Designing an Antibody Fv Against a Bacteroidota Acyl Carrier Protein

The surface covered by the binder combines acidic loops with neighbouring helices that carry both polar and hydrophobic side chains. It belongs to an acyl carrier protein from Bacteroidota, and the binder is an antibody Fv. All structures and binding changes described here are computed by a predictive model, not measured.

Target sequence: MKEELLYKIAEILEEDEITIEDELNGFDEWDSLTGLSIIALVDSEYNKTLSNEQIKQFVTVGDLVAFILE

Starting design: VH: EVQLVESGGGLMRPGGSLKLSCAASGFPISSNVMSWVRQTPEKRLEWVAYITGIGGATYYADTEKGRFTISRDNAKNTLYLQLSSLKIEDTAMYYCVRYDTDKTTFDYWGQGTSVTVSS VL: DIKMTQSPSSMYASLGERVTFTCKASQDIRDVVSWFQQRPGKSPKTLIYRASNLADGVPSRFSGSGSGQDYSLTISSLEYEDMGVYFCLQLKRLPWTFGGGTKLELK

In silico complex, binder last:
Amino acid sequence: MKEELLYKIAEILEEDEITIEDELNGFDEWDSLTGLSIIALVDSEYNKTLSNEQIKQFVTVGDLVAFILE
Amino acid sequence: EVQLVESGGGLMRPGGSLKLSCAASGFPISSNVMSWVRQTPEKRLEWVAYITGIGGATYYADTEKGRFTISRDNAKNTLYLQLSSLKIEDTAMYYCVRYDTDKTTFDYWGQGTSVTVSS
Amino acid sequence: DIKMTQSPSSMYASLGERVTFTCKASQDIRDVVSWFQQRPGKSPKTLIYRASNLADGVPSRFSGSGSGQDYSLTISSLEYEDMGVYFCLQLKRLPWTFGGGTKLELK
């Protein structure tokens, strides 16, 4: 569950590996397009709703993962 | 205008507890990432903790794990730091800061509140 | 933990001089570094974010540069109000860590 989610987020960010301690804005690919991809992932596979305003409030990969998996 | 005003510091003995407050104005803390940073008597800056607006996720520096609790009261627009099991090395100026996720920096700093722990 | 090393720990400079501060990270932080100024008796103030971006209201004599593990802050022409301590901070990975600071004093 958590490992599978980290893999999917890493694919969206075009990263080989990510950790929960990584700050999202430290990834080169973290932008509005990848944000939309995250929103779509969360809706389709985790049945949760994220807005663009909410996604901007996450600091780290860990914050995002915790929200998705709660 | 954004303002952050800390209070609640003081002189404590080791093992004591203290709750710091940060009154925020000019923005809602409920939708912002807030953090505490402290400055030791040697002038070193140390990040302490943050709390997110969404989900209320918290993260703490290793040295503060289990002793400090960051929290907020959205109705009062106030950030808190509960200090417990105080040690002499917790002596510092404690700053309330706002984290700007877009810029990836602390964009506003309070004036600080002083905590002194001595026997 | 990512260690941030600032050098020198203190420096002396004259008004109008060019001053450069350096900060080295123990690993690549992908430009996720901020610089702060702390004037005597004041709280820190943000100068630079993401290595090279000037924060709002900061004079253009301040600039930031660097990449990877090596970053610097430059004051092109030193003014009296620039006296204080300068800190770098990495925000790439938790725990967030500051450099030890560089104190700037008037010669």
């Amino acid at each position: 569950m958590k490992e599978e989610l980290l893999y999917k987020i890493a694919e969206i960010l075009e990263e080989d590996e990510i950790t929960i301690e990584d700050e999202l804005n430290g990834f080169d690919e973290w932008d509005s397009l990848t944000g939309l991809s995250i929103i779509a992932l969360v809706d389709s596979e985790y049945n949760k709703t994220l807005s663009n305003e909410q996604i901007k409030q996450f600091v780290t990969v860990g914050d995002l993962v915790a929200f998705i998996l709660e | 205008e954004v303002q952050l005003v800390e209070s609640g510091g003081g002189l404590m003995r080791p093992g004591g507890s203290l709750k710091l407050s940060c009154a925020a104005s000019g923005f809602p803390i409920s939708s912002n990432v807030m953090s505490w940073v402290r400055q030791t008597p040697e002038k070193r800056l140390e990040w302490v903790a943050y709390i997110t607006g969404i989900g209320g996720a918290t993260y703490y520096a290793d040295t503060e794990k289990g002793r400090f609790t960051i929290s907020r009261d959205n109705a009062k627009n106030t950030l808190y730091l509960q200090l417990s099991s105080l040690k002499i090395e917790d002596t510092a100026m404690y700053y309330c800061v706002r984290y700007d996720t877009d810029k990836t920096t602390f964009d506003y700093w309070g004036q600080g509140t002083s905590v002194t722990v001595s026997s | 933990d990512i260690k941030m090393t600032q050098s020198p720990s203190s420096m002396y400079a004259s008004l109008g001089e060019r001053v450069t501060f350096t900060c080295k990270a123990s690993q690549d932080i992908r430009d996720v570094v901020s610089w702060f100024q702390q004037r005597p008796g004041k709280s820190p103030k943000t100068l630079i974010y993401r290595a090279s971006n000037l924060a709002d209201g900061v004079p253009s004599r301040f600039s930031g540069s660097g990449s990877g593990q090596d970053y610097s802050l430059t004051i092109s022409s030193l003014e009296y109000e620039d006296m204080g301590v300068y800190f770098c901070l990495q925000l790439k990975r938790l725990p967030w860590t500051f450099g030890g600071g560089t104190k700037l004093e008037l010669k």

Numbering is sequential along each chain. Binder residues are marked VH or VL, and all others belong to the target. Each trial edits the current lead, the best design so far. Initially this is the starting design, which the model cannot place reliably on the target.

1. VH I54P puts proline in CDR-H2, where the isoleucine has no assignable contacts. The variant is predicted to bind about as well as the starting design, which remains the current lead. Its placement is still uncertain, so any effect of stiffening the loop cannot be read.

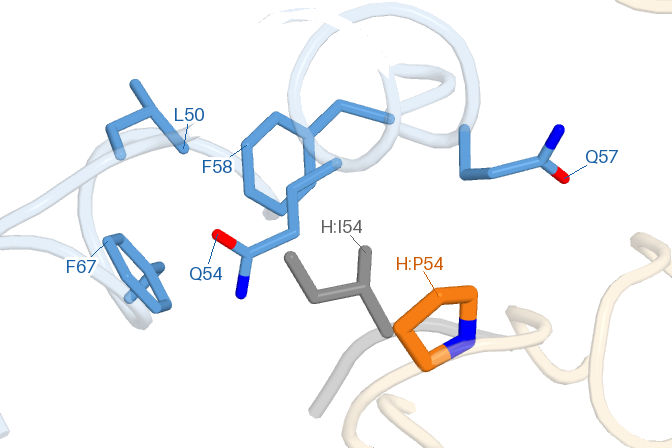
VH I54P near target Gln54, Gln57 and Phe58, with the old side chain in gray, the new one in orange and target residues in blue. Each close-up shows one of several predicted models, with close polar atoms joined by dashes; the text counts only contacts that most of the models share.

2. VH I54V shortens the same unplaced isoleucine by one carbon. The prediction suggests a neutral change, and the edit is dropped. This similar branched side chain also leaves the binding mode unresolved.

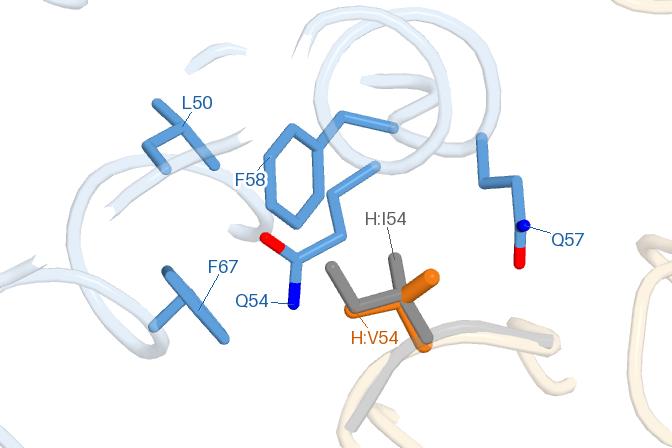
VH I54V with target Leu50, Gln54, Gln57, Phe58 and Phe67.

3. VH G55F adds an aromatic ring at the adjacent glycine, likewise without known contacts. It seems to help predicted binding, and the variant becomes the current lead. The Fv now has a defined position, with VH Phe55 against Gln54, Phe58 and Phe67. The ring probably anchors the loop by covering hydrophobic surface that glycine cannot reach.

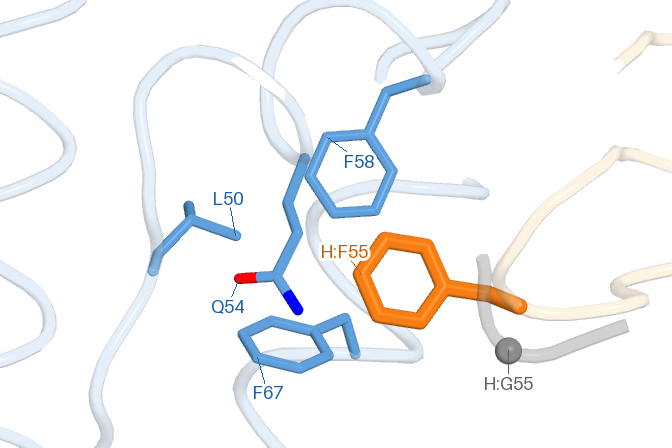
VH G55F with target Leu50, Gln54, Phe58 and Phe67.

4. VH S31N replaces a CDR-H1 serine that only grazes Gln57. Predicted affinity is essentially unaltered, and serine stays. Asparagine makes the same marginal contact, suggesting that its amide finds no useful partner here.

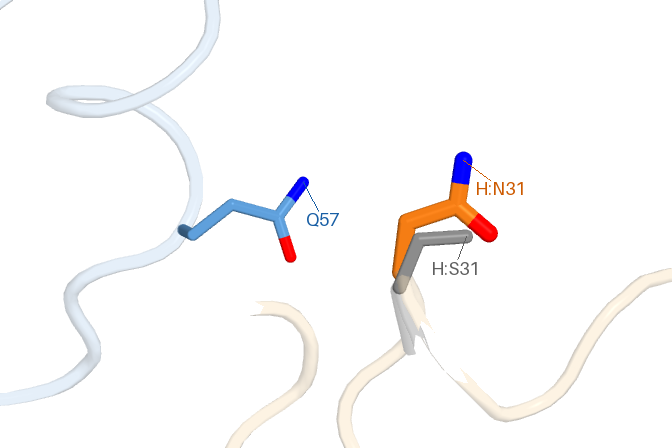
VH S31N beside target Gln57.

5. VL L94F alters a CDR-L3 leucine that rests against Glu21 and Thr60 and shares a backbone hydrogen bond with Glu21. The predicted effect is unfavorable, and the edit is discarded. The model no longer places the Fv reliably. A rigid ring may fit poorly where the two backbones approach so closely.

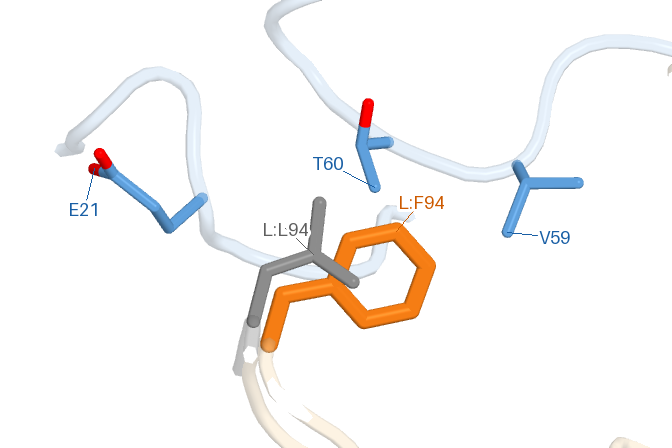
VL L94F with target Glu21, Val59 and Thr60.

6. VH I54N substitutes a polar amide for the isoleucine, which in the current lead lies against Gln57. It leaves predicted binding about the same and is not kept. Asparagine retains that contact, while VH Thr101 gains a hydrogen bond to the Lys56 backbone. Touching Gln57 evidently does not require a hydrophobic side chain.

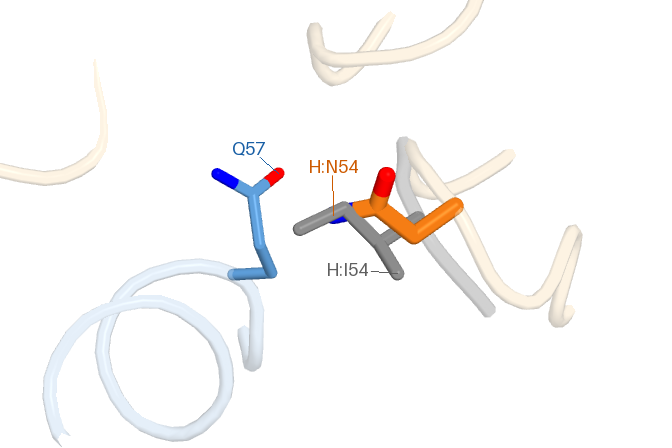
VH I54N beside target Gln57.

7. VL L91T places a smaller, polar residue at a CDR-L3 position that just brushes Glu23. The variant is predicted to bind better and becomes the current lead. Threonine is equally peripheral, but CDR-H3 contacts shift: VH Tyr99 meets Glu23, VH Thr104 meets Asn25, and VH Thr101 hydrogen-bonds to the Lys56 backbone. Packing is lost between VH Tyr99 and Val59 and between VL Lys92 and Gly26. The benefit is probably indirect, arising from how the neighbouring loops settle.

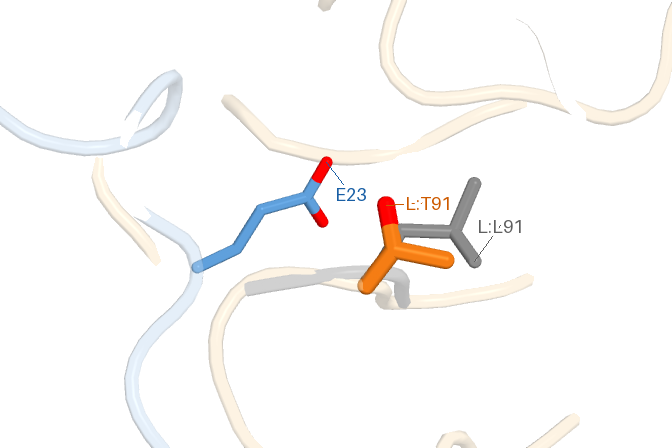
VL L91T beside target Glu23.

8. VL L94Y tries tyrosine in place of the leucine that contacts Glu21 and Thr60. The model indicates a much worse binder, so leucine stays. As with phenylalanine, no dependable arrangement of the complex emerges, which supports the inference that aromatic rings do not fit here.

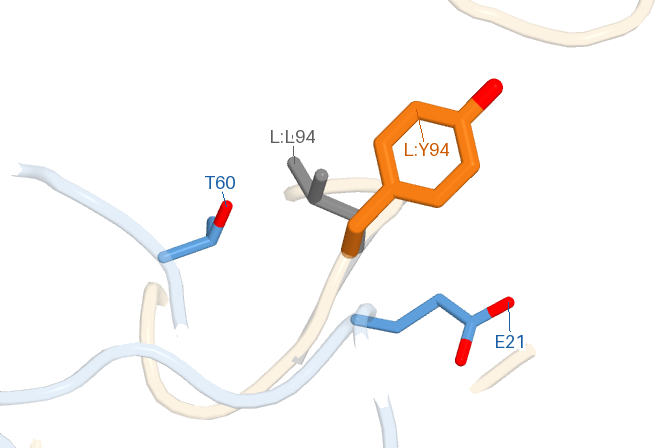
VL L94Y with target Glu21 and Thr60.

9. VH I54F enlarges the isoleucine lying against Gln57. The edit appears to help predicted binding and is carried into the current lead. The ring spans Glu53, Gln54 and Gln57, while VH Phe55 gains Leu50 and VH Tyr99 recovers Val59. A broad, flat side chain can plausibly cover more of this helix than the smaller residues tried earlier, although proline and valine were tested before the Fv had a defined position.

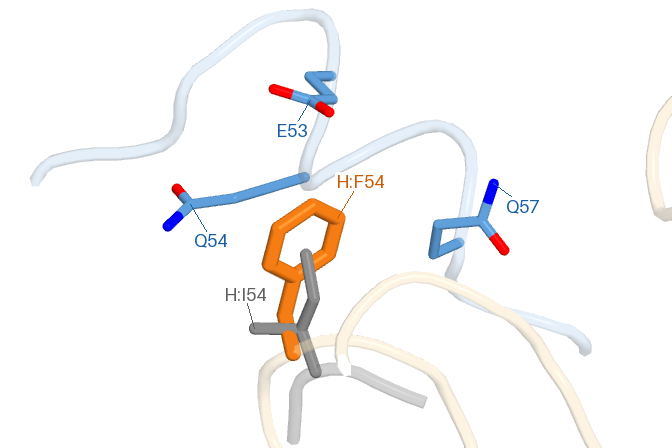
VH I54F with target Glu53, Gln54 and Gln57.

10. VH S31L offers a hydrophobic replacement for the serine at the fringe of Gln57. Affinity is predicted to be much the same, and the current lead stands. Leucine also scarcely reaches Gln57, so this position appears too peripheral for either substitution to matter.

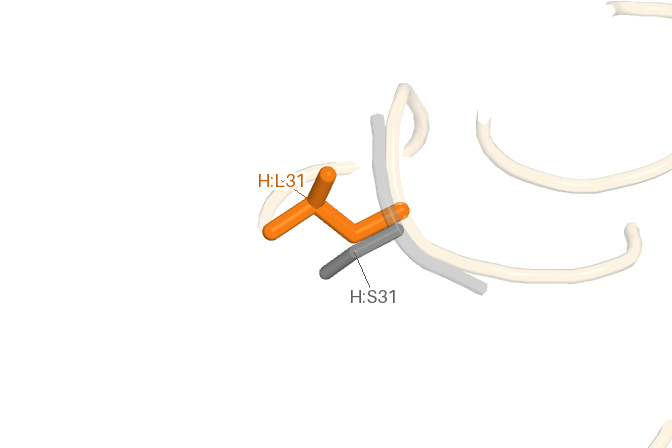
Close-up of VH S31L, with no target residue near enough to be drawn.

11. VH F55A and VL T91N are made together. The phenylalanine contacts Leu50, Gln54, Phe58 and Phe67, whereas the threonine only skims Glu23. The computed effect is unfavorable, and neither edit is kept. Alanine barely reaches Phe58 and Phe67, and asparagine remains marginal. VH Phe54 leaves Glu53 for those two rings, the VH Ser31 backbone bonds to Gln57, and VL Arg50 loses a hydrogen bond to Asn25. Removing the aromatic anchor is a plausible cause, but the two edits cannot be separated.

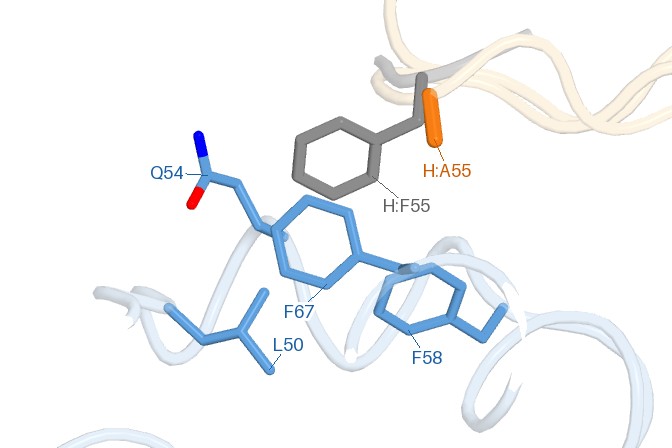
VH F55A with target Leu50, Gln54, Phe58 and Phe67.

12. VH T101F changes a CDR-H3 threonine that hydrogen-bonds to the Lys56 backbone and, through its own backbone, to Asn25. It greatly weakens predicted binding and is rejected. The position of the Fv becomes uncertain. Phenylalanine lacks the hydroxyl that probably holds Lys56, and its bulk may also crowd the site.

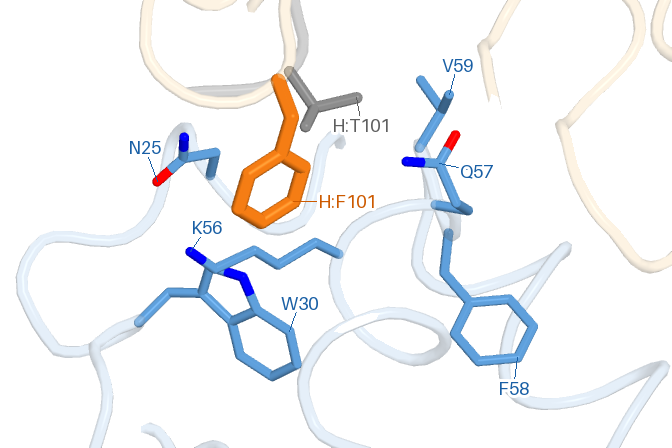
VH T101F with target Asn25, Lys56, Gln57, Phe58 and Val59.

13. VH Y99W replaces a CDR-H3 tyrosine that hydrogen-bonds to Glu23 and packs against both Glu23 and Val59. The variant is expected to bind far worse, so tyrosine stays. Tryptophan still touches Glu23 but loses the hydrogen bond and Val59. The VH Ser31 backbone gains a bond to Gln57, while VL Arg50 loses one to Asn25. The larger indole apparently cannot reproduce tyrosine's pairing of a well-placed hydroxyl with ring packing.

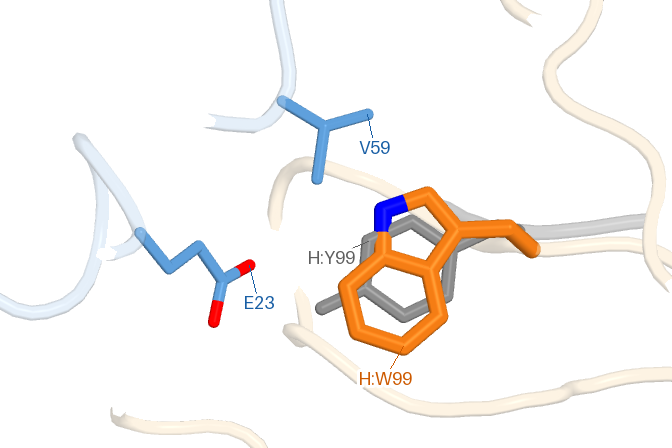
VH Y99W with target Glu23 and Val59.

14. VL L94E introduces a negative charge at the leucine beside Glu21 and Thr60. The prediction is of a much poorer binder, and the edit is dropped. Glutamate keeps the backbone bond and the Thr60 contact but no longer packs against Glu21. VH Tyr50 loses packing with Asp63, VH Tyr99 loses Val59, and VL Arg50 loses a bond to Asn25. Repulsion from the acidic loop is a likely cause. With the aromatic results, this suggests that the site needs both modest size and no negative charge.

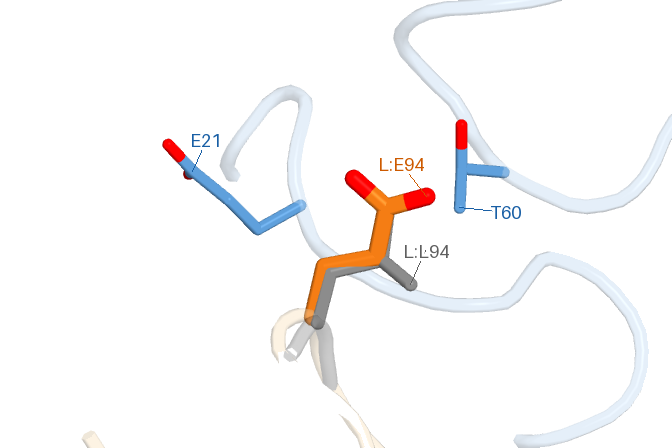
VL L94E with target Glu21 and Thr60.

15. VH G53L adds a side chain to a CDR-H2 glycine in slight contact with Gln57. In the model it seems to hurt binding severely, and glycine is retained. Leucine does pack against Gln57, but VH Phe54 trades Glu53 for Phe58, and VH Phe55 loses Leu50 and Gln54. Glycine probably permits the loop shape that seats both rings.

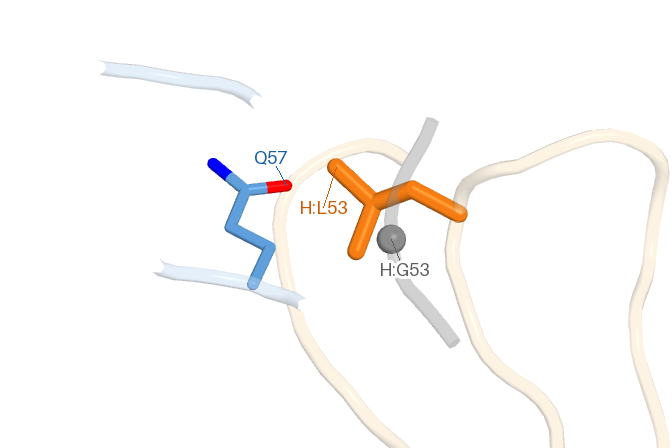
VH G53L beside target Gln57.

16. VH A57I is combined with VL K92R. The CDR-H2 alanine hardly touches Asp63, while the CDR-L3 lysine forms a salt bridge with Asp22 and a backbone hydrogen bond with Glu23. Predicted affinity improves, and both edits enter the current lead. Isoleucine packs against Phe58 and Asp63, and arginine preserves both lysine interactions. The added packing offers an explanation, but neither edit is tested alone, so the credit belongs to the pair.

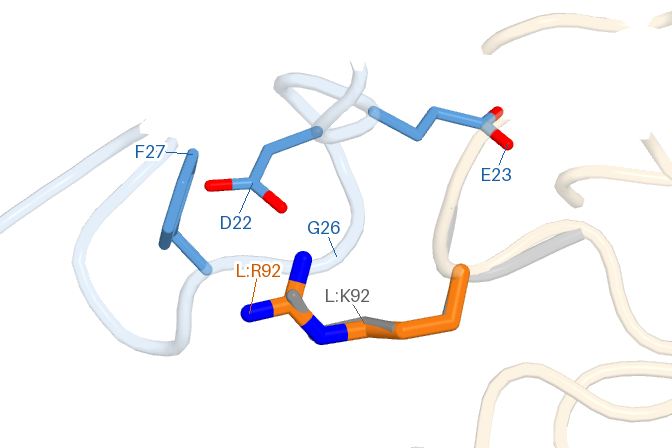
VL K92R with target Asp22, Glu23, Gly26 and Phe27.

17. VH Y50W accompanies VH T101D. The CDR-H2 tyrosine packs against Val59 and Asp63 and hydrogen-bonds to Thr60 and Asp63, while the threonine links Asn25 and the Lys56 backbone. The predicted effect is strongly unfavorable, and both edits are discarded. The model cannot settle on a binding mode. Each edit removes a hydroxyl, and aspartate adds negative charge facing an acidic protein, so either or both may be responsible.

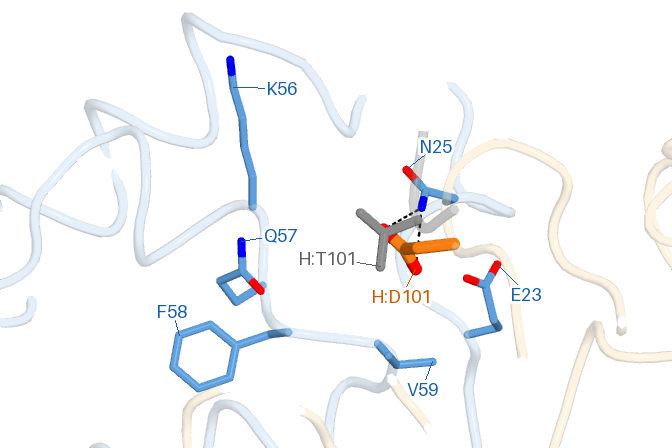
VH T101D with target Glu23, Asn25, Lys56, Gln57, Phe58 and Val59.

The best design overall comes from trial 16 and carries VH I54F, G55F and A57I with VL L91T and K92R. It is predicted to bind far better than the starting design, with a confidently modelled interface.

Final design: VH: EVQLVESGGGLMRPGGSLKLSCAASGFPISSNVMSWVRQTPEKRLEWVAYITGFFGITYYADTEKGRFTISRDNAKNTLYLQLSSLKIEDTAMYYCVRYDTDKTTFDYWGQGTSVTVSS VL: DIKMTQSPSSMYASLGERVTFTCKASQDIRDVVSWFQQRPGKSPKTLIYRASNLADGVPSRFSGSGSGQDYSLTISSLEYEDMGVYFCLQTRRLPWTFGGGTKLELK

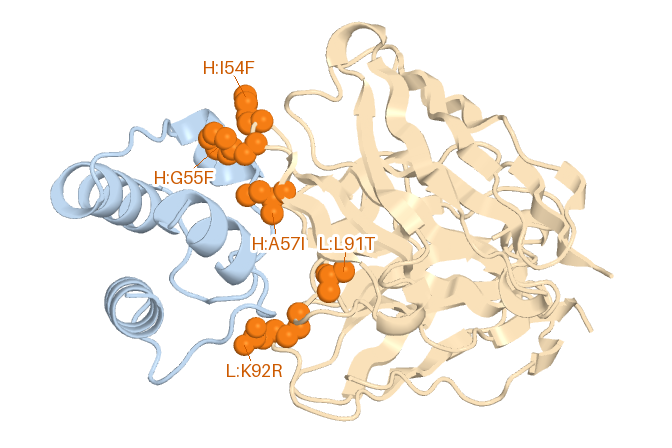
The final complex, with the target in pale blue, the binder in pale orange and side chains that differ from the start as orange spheres.

On the target's helices, the predictions favor broad hydrophobic side chains: VH Phe54 across Glu53, Gln54 and Gln57, and VH Phe55 against Leu50, Phe58 and Phe67. Glycine at VH 53 appears to keep them seated. VH Ile57 extends the packing, though it is supported only alongside VL Arg92.

On the loops, the predictions favor well-placed hydroxyls and positive charge. VH Tyr99 bonds to Glu23, VH Thr101 to the Lys56 backbone, and VH Tyr50 to Thr60 and nearby Asp63, with both tyrosines covering Val59. VL Arg92 and VL Arg93 pair with Asp22, VL Arg30 pairs with Glu15, and VL Arg50 bonds to Asn25, although the need for these charges is untested. Leucine is preferred at VL 94 and threonine over leucine at VL 91, while VH 31 is indifferent to the changes tried. The predictions argue against aromatic or acidic residues at VL 94, bulk at VH 53, and larger side chains in place of VH Tyr99 or VH Thr101.